# Reshaping a minibinder against a transposase

The target was a transposase, or possibly one domain of it. Transposases are enzymes that move segments of DNA.

Target sequence: MNGQINGHAIFENVRRYRGIASLYRQTAAFRPGQSWSLLEQAKDWEERALAELESYFASRADYTARLAA

Starting binder, 87 residues: MKSEEEKELDEKLEEEVEEMDELMLEILKLARKSRNDELYEKFLPFVELAFEFEETSDIDEKIDIVEEYKELGKEIIEVFRKEEEEQ

Structure prediction before any mutation:
Amino acid sequence: MNGQINGHAIFENVRRYRGIASLYRQTAAFRPGQSWSLLEQAKDWEERALAELESYFASRADYTARLAA
Amino acid sequence: MKSEEEKELDEKLEEEVEEMDELMLEILKLARKSRNDELYEKFLPFVELAFEFEETSDIDEKIDIVEEYKELGKEIIEVFRKEEEEQ
Repeated sequence: MNGQINGHAIFENVRRYRGIASLYRQTAAFRPGQSWSLLEQAKDWEERALAELESYFASRADYTARLAA
Repeated sequence: MKSEEEKELDEKLEEEVEEMDELMLEILKLARKSRNDELYEKFLPFVELAFEFEETSDIDEKIDIVEEYKELGKEIIEVFRKEEEEQ
């Protein structure tokens, strides 16, 4: 891992993770006996996308708030 | 050396960034609460605008992106509020 943050890479990850989550939700609709497990996987992938965005923008907002203080 | 006009644009841009970050964080909280497909359709373009803002160096383009970003953010909030009313 290079440690660089790239807006394009972040956006592509978010797009990919939410697409995977959507696939899990679609699969859950076809397989009701496994629905709970598949929906938990969808939730995990969505949380991964949201966490990446939250970490990036929360760090920037915190830095700005500390400079203003 | 910056002119007075350039200083005013820089100050406005800094204020817009603070508003953009606050709006993004608010919408991330909403996205955690909802699994609405309509939010999914608007959420990705909303995120894309935030990163286009960072990638764009032209101040006039940045201002245009901020306006689109704020408008799309309002649409997302309205979708969430509609969802709450239907409960």

The site lay along the target's helices, where hydrophobic residues such as F11, L50, L53 and F57 sat among charged ones such as R18, E47 and R60. The binder faced it mainly with helices 1 and 2. All structures and binding effects here came from computation, not experiment.

Each variant added several swaps to the template, meaning the best design so far, and was compared with it. Swaps always refer to binder residues.

## Variant 1: R32E, F43L, E55Q

On helix 1, R32 formed salt bridges with target E47 and E54 and touched L50. On helix 2, F43 lay against target R18, L50 and L53, while E55 grazed target H8.

Predicted binding was weaker, and the starting design remained the template. No reliable pose emerged, but placing glutamate beside acidic target residues plausibly turned attraction into repulsion.

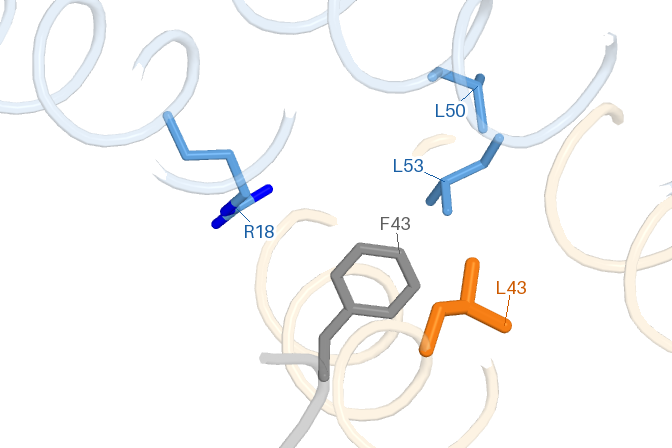
F43L beside target R18, L50 and L53, with the old side chain gray, the new one orange and target residues blue. Each close-up shows one of several predicted models, with close polar atoms joined by dashes; the discussion ignores those that don't recur across predictions.

## Variant 2: L25N, L28Y, A31L, E48F

Along helix 1, L25 touched target F57 and A58, L28 met target L53 and E54, and A31 met target L50. On helix 2, E48 rested against target F11.

The swaps weakened predicted binding and were dropped. The binder's placement was uncertain, though a polar asparagine or bulky tyrosine may have fitted poorly where leucines had been.

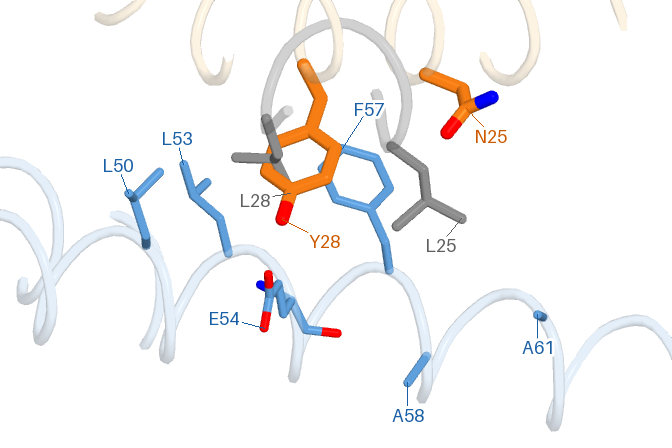
L28Y and L25N near target L53, E54, F57 and A58.

## Variant 3: E14T, L28I, Y40L, L44M

On helix 1, E14 had no lasting partner and L28 touched target L53 and E54. On helix 2, Y40 leaned on target R18, and L44 on target V14 and R15.

Predicted binding grew stronger, making this the template. M44 kept leucine's partners and added target F11 and R18, while L40 only skimmed R18. I28 kept the same neighbours, T14 stayed free, and binder L25 gained target E54. Methionine's flexible reach offered a likely explanation, though no swap was tested alone.

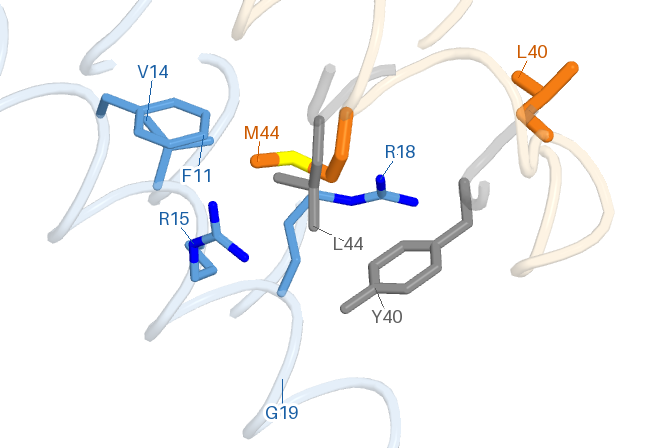
L44M and Y40L with target F11, V14, R15 and R18.

## Variant 4: D21N, F51D, E54S

D21 on helix 1 paired with the charge of target R60. On helix 2, F51 nestled among target G7, I10, F11, L53, Y56 and F57. Binder E54 hydrogen-bonded to target Y56 and formed a salt bridge with R60.

Predicted binding was much weaker, and the template stood. There was no trustworthy pose, but burying aspartate in a hydrophobic pocket would be costly, and both salt-bridging acids were gone.

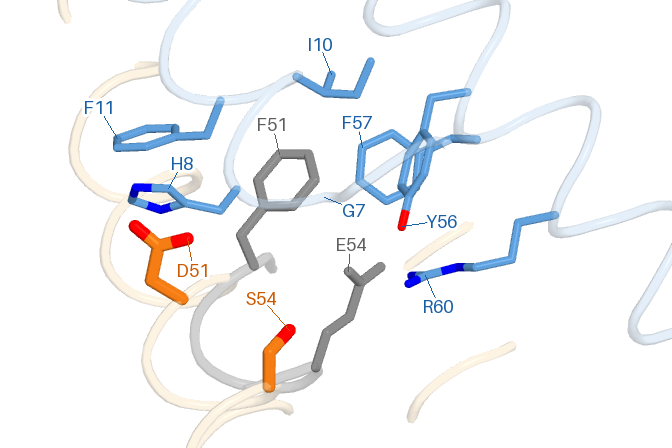
F51D and E54S, overlaid on the template's pose, near target F11, Y56, F57 and R60.

## Variant 5: R32T, E38Y, E54W, E55Q

R32 bridged to target E47 and E54. On helix 2, E38 touched target R25, binder E54 held target Y56 and R60, and E55 brushed target H8.

This variant was discarded with far weaker predicted binding. It could not be placed with confidence; losing charge pairs in separate parts of the site was one possible cause.

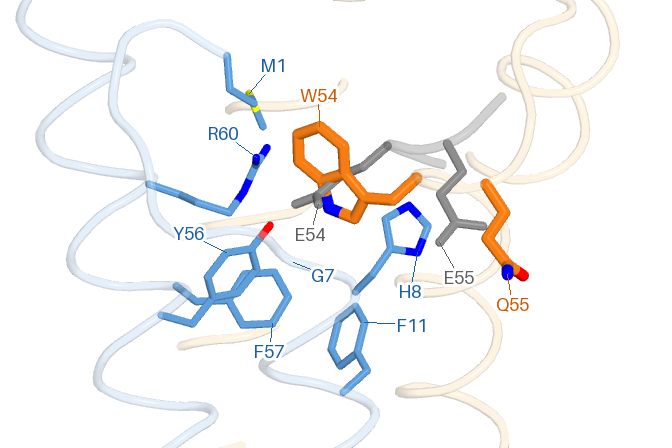
E54W and E55Q near target H8, F11, Y56 and R60.

## Variant 6: F51D, E54S, L72K

F51 filled the target's hydrophobic pocket, and binder E54 engaged target Y56 and R60. L72, on helix 3, had no persistent contact with the target.

Predicted binding weakened sharply, leaving the template unchanged. The pose was unresolved. Since binder D21 was retained here, the swaps shared with variant 4 became the likelier cause.

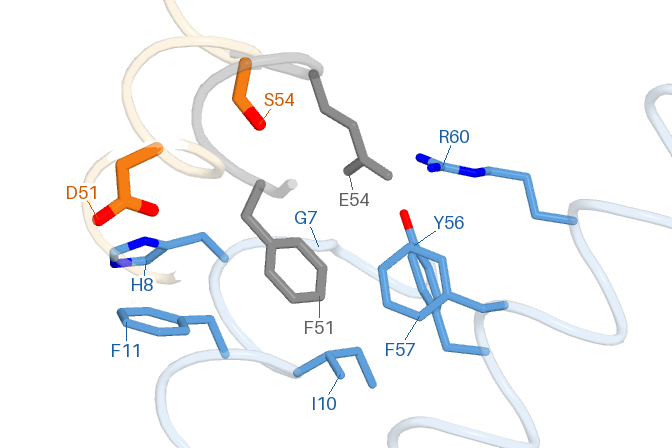
F51D and E54S, superimposed on the template's pose, with target I10, F11, Y56 and R60.

## Variant 7: E18L, D21N, F51D

On helix 1, E18 touched target T64 and D21 paired with target R60. F51 sat among the target's aromatic rings.

Much weaker predicted binding ruled this variant out, and no dependable pose was found. Keeping binder E54 had not prevented the loss, which pointed toward F51D without isolating it.

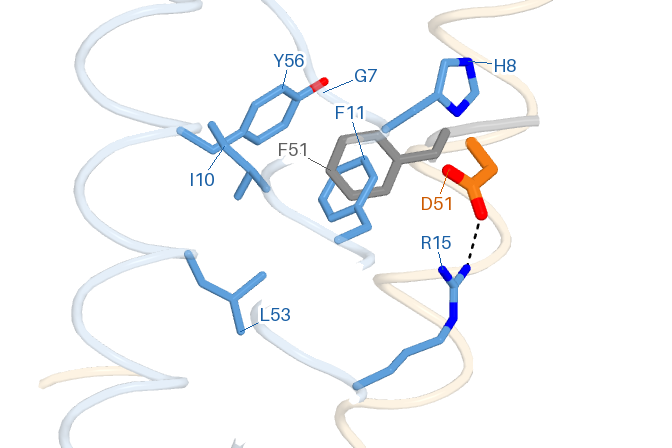
F51D among target G7, I10, F11, L53 and Y56.

## Variant 8: D21N, F51D, S57K

D21 supplied a salt bridge to target R60, and F51 occupied the pocket beside target F11. S57, in a binder loop, had no regular partner.

The template stayed, as predicted binding was again far weaker. The new contacts could not be established, but trading a buried ring for a charge remained the common thread.

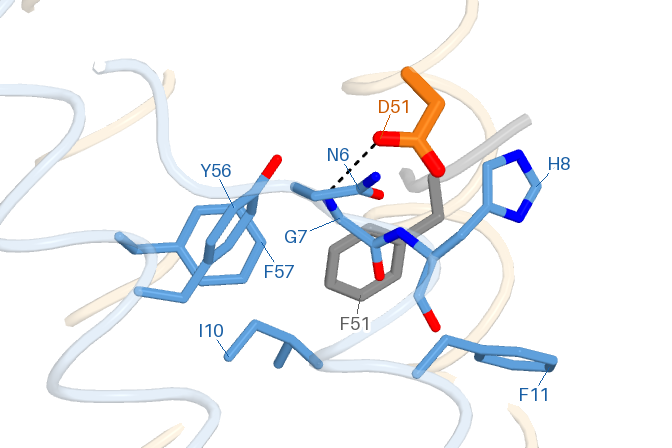
F51D near target G7, H8, F11, Y56 and F57.

## Variant 9: V17E, E18L, D21N

These positions clustered on helix 1. V17 grazed target R60, E18 touched target T64, and D21 formed a salt bridge with target R60.

The result was stronger predicted binding and a new template. E17 now paired with target R60 and touched T64, while L18 met target A65. N21 lay against target R60 and A61, hydrogen-bonding to the R60 backbone and to T64. Binder T14 also reached target A68.

Relocating the salt bridge while adding hydrogen bonds probably helped. D21N had appeared in weaker variants, but always alongside F51D: a swap cannot be judged by its company.

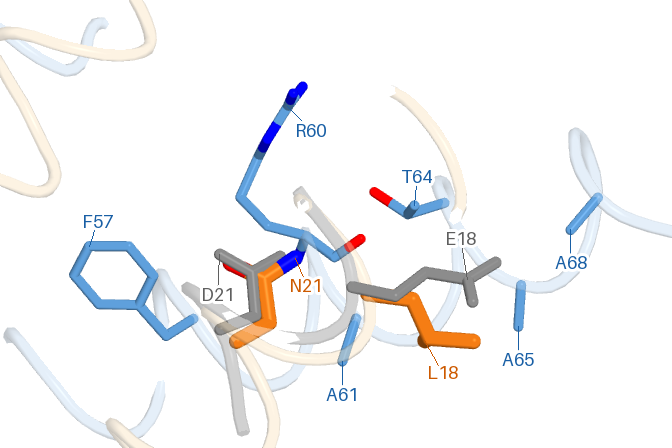
D21N and E18L with target R60, A61, T64 and A65.

## Variant 10: E17Q, R32Y, M44E

E17 engaged target R60 and T64, and R32 paired with target E47 and E54. M44 spread across target F11, V14, R15 and R18.

Predicted binding became much weaker, so none was kept. Q17 retained only target T64. Y32 touched target E47 and L50 and hydrogen-bonded to E54 and the A51 backbone. E44 had just a salt bridge to target R18. The new bonds apparently could not replace the lost charge pairs and hydrophobic coverage.

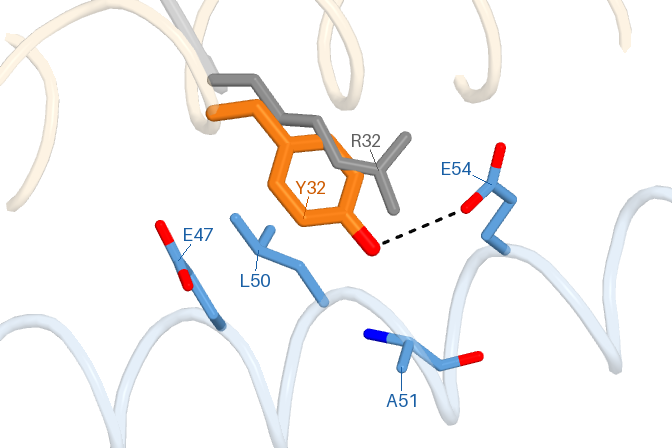
R32Y beside target E47, L50, A51 and E54.

## Variant 11: D37K, F51D, E85A

Neither D37 on helix 2 nor E85 on helix 3 consistently reached the target. F51 sat in its pocket.

With far weaker predicted binding, the variant was set aside. D51 kept only target F11 from the pocket and paired with R15, while K37 paired with target E47. Other contacts shifted, including binder M44 leaving target F11. New salt bridges seemed a poor exchange for a filled pocket.

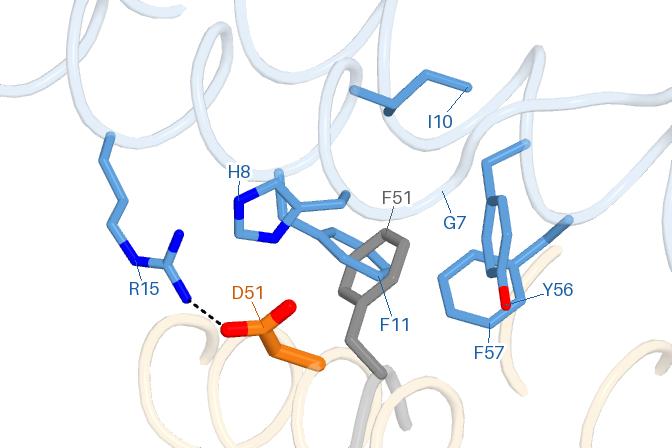
F51D with target F11, R15, Y56 and F57.

## Variant 12: E17A, L18F, E22N

On helix 1, E17 held target R60 and T64, L18 touched target A65, and E22 only just reached target A61.

Predicted binding was weaker, and the template remained. A17 and N22 lacked lasting contacts, while F18 covered target T64 and A65. Binder N21 gained target F57, and R32 gained target L50. Losing the salt bridge at position 17 may have outweighed these additions.

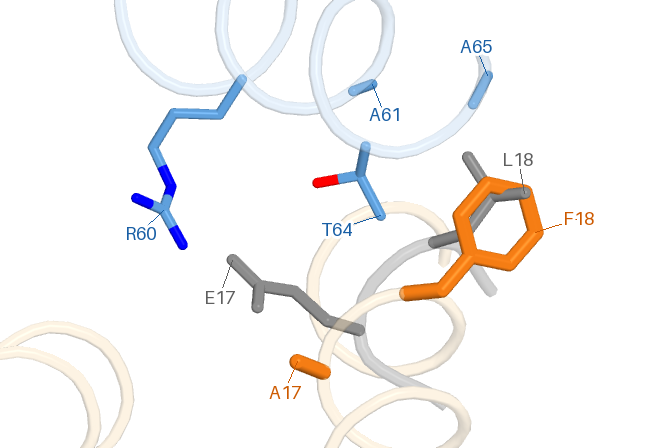
L18F and E17A near target R60, A61, T64 and A65.

## Variant 13: L40V, V47D, E48T

On helix 2, L40 made a backbone hydrogen bond to target R18. V47 rested on target F11 and L53, and E48 also met F11.

These swaps left predicted binding much weaker and were not adopted. No clear pose resulted, though V47D plausibly forced a charge against a hydrophobic surface.

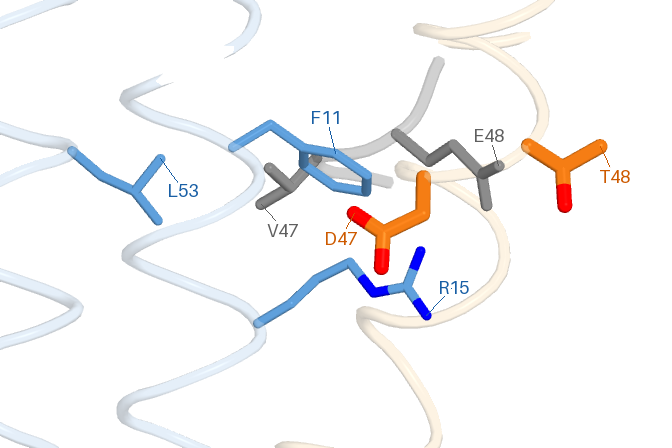
V47D and E48T, overlaid on the template's pose, with target F11, R15 and L53.

## Variant 14: E22L, A31I, E48V

On helix 1, E22 skimmed target A61 and A31 touched target L50. On helix 2, E48 lay against target F11.

Predicted binding strengthened, and this became the template. Each new side chain kept its predecessor's partner. Binder L18 gained target A61, while R32 lost its packing against target E47 but kept the salt bridge. These small changes explained little, although more hydrophobic side chains may have suited the same nonpolar neighbours better.

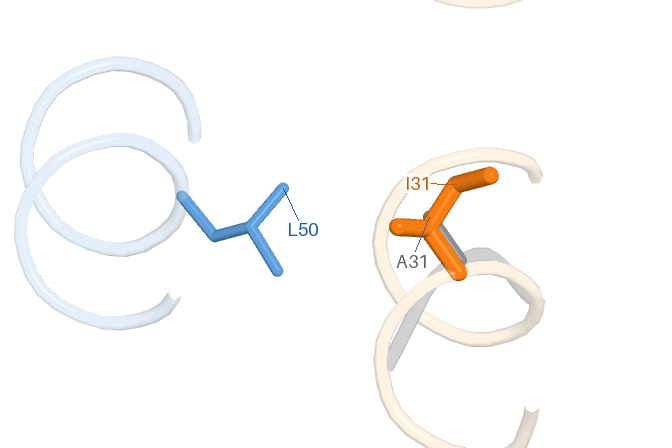
A31I beside target L50.

## Variant 15: F43M, V48D, F51D

Along helix 2, F43 touched target L50 and L53, V48 met target F11, and F51 filled the pocket.

Weaker predicted binding kept the template in place. M43 had no stable partner, D48 paired with target R15, and D51 touched target H8 and F11, hydrogen-bonding to H8. Binder M44 lost target F11, though some contacts appeared elsewhere. Reduced hydrophobic packing was the likely cost; why the drop was milder than in other F51D variants was unclear.

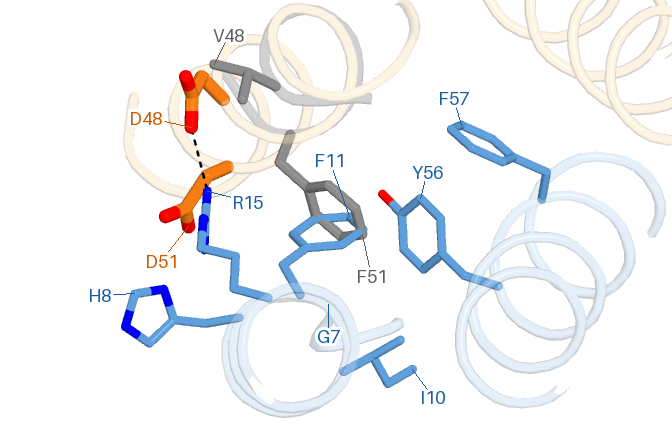
F51D and V48D near target H8, F11, R15 and Y56.

## Variant 16: E17R, N21D, R32I, F51I

E17 paired with target R60, and N21 hydrogen-bonded to target R60 and T64. R32 bridged to target E47 and E54, while F51 spanned the pocket.

Predicted binding was far weaker, and the swaps were rejected. R17 hydrogen-bonded to target T64 but brought positive charge near R60, which now paired with binder D21. I32 touched only target L50. I51 reached target G7, H8 and F11, and binder E54 lost target Y56. Repulsion, missing salt bridges and an underfilled pocket could all have contributed.

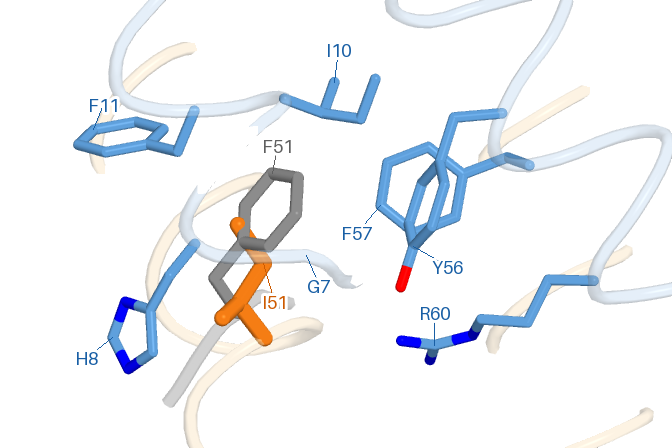
F51I with target G7, H8, F11, Y56 and F57.

## The resulting design

Variant 14 was the best overall, with predicted binding much stronger than the start. It carried E14T, L28I, Y40L and L44M from variant 3, V17E, E18L and D21N from variant 9, and its own E22L, A31I and E48V. Its interface was modelled with confidence.

Final sequence: MKSEEEKELDEKLTEEELEMNLLMLEIIKLIRKSRNDELLEKFMPFVVLAFEFEETSDIDEKIDIVEEYKELGKEIIEVFRKEEEEQ

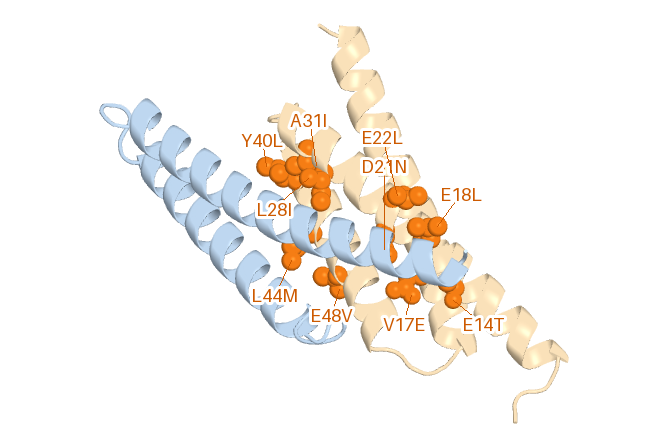
The final complex, with the target pale blue, the binder pale orange and side chains changed from the start as orange spheres.

## What this target wanted from a binder

The predictions favored a hydrophobic centre. On helix 2, that meant aromatic F51 in the pocket, flexible M44 and compact V47 and V48 around target F11, and F43 against target L50 and L53. On helix 1, nonpolar M24, L25, I28 and I31 covered the target's surface from L50 to A58, and L18 met target A61 and A65.

Around that centre, they favored matched polar groups: positive R32 facing target E47 and E54, negative E17 facing target R60, N21 hydrogen-bonding to target R60 and T64, and binder E54 hydrogen-bonding to target Y56.

They disfavored variants that put acids at binder positions 44, 47 or 51, shrank F51, or removed the charge from binder E17, R32 or E54. Because swaps always came in groups, these preferences remained inferences, but new salt bridges repeatedly failed to preserve predicted binding when the hydrophobic centre was disrupted.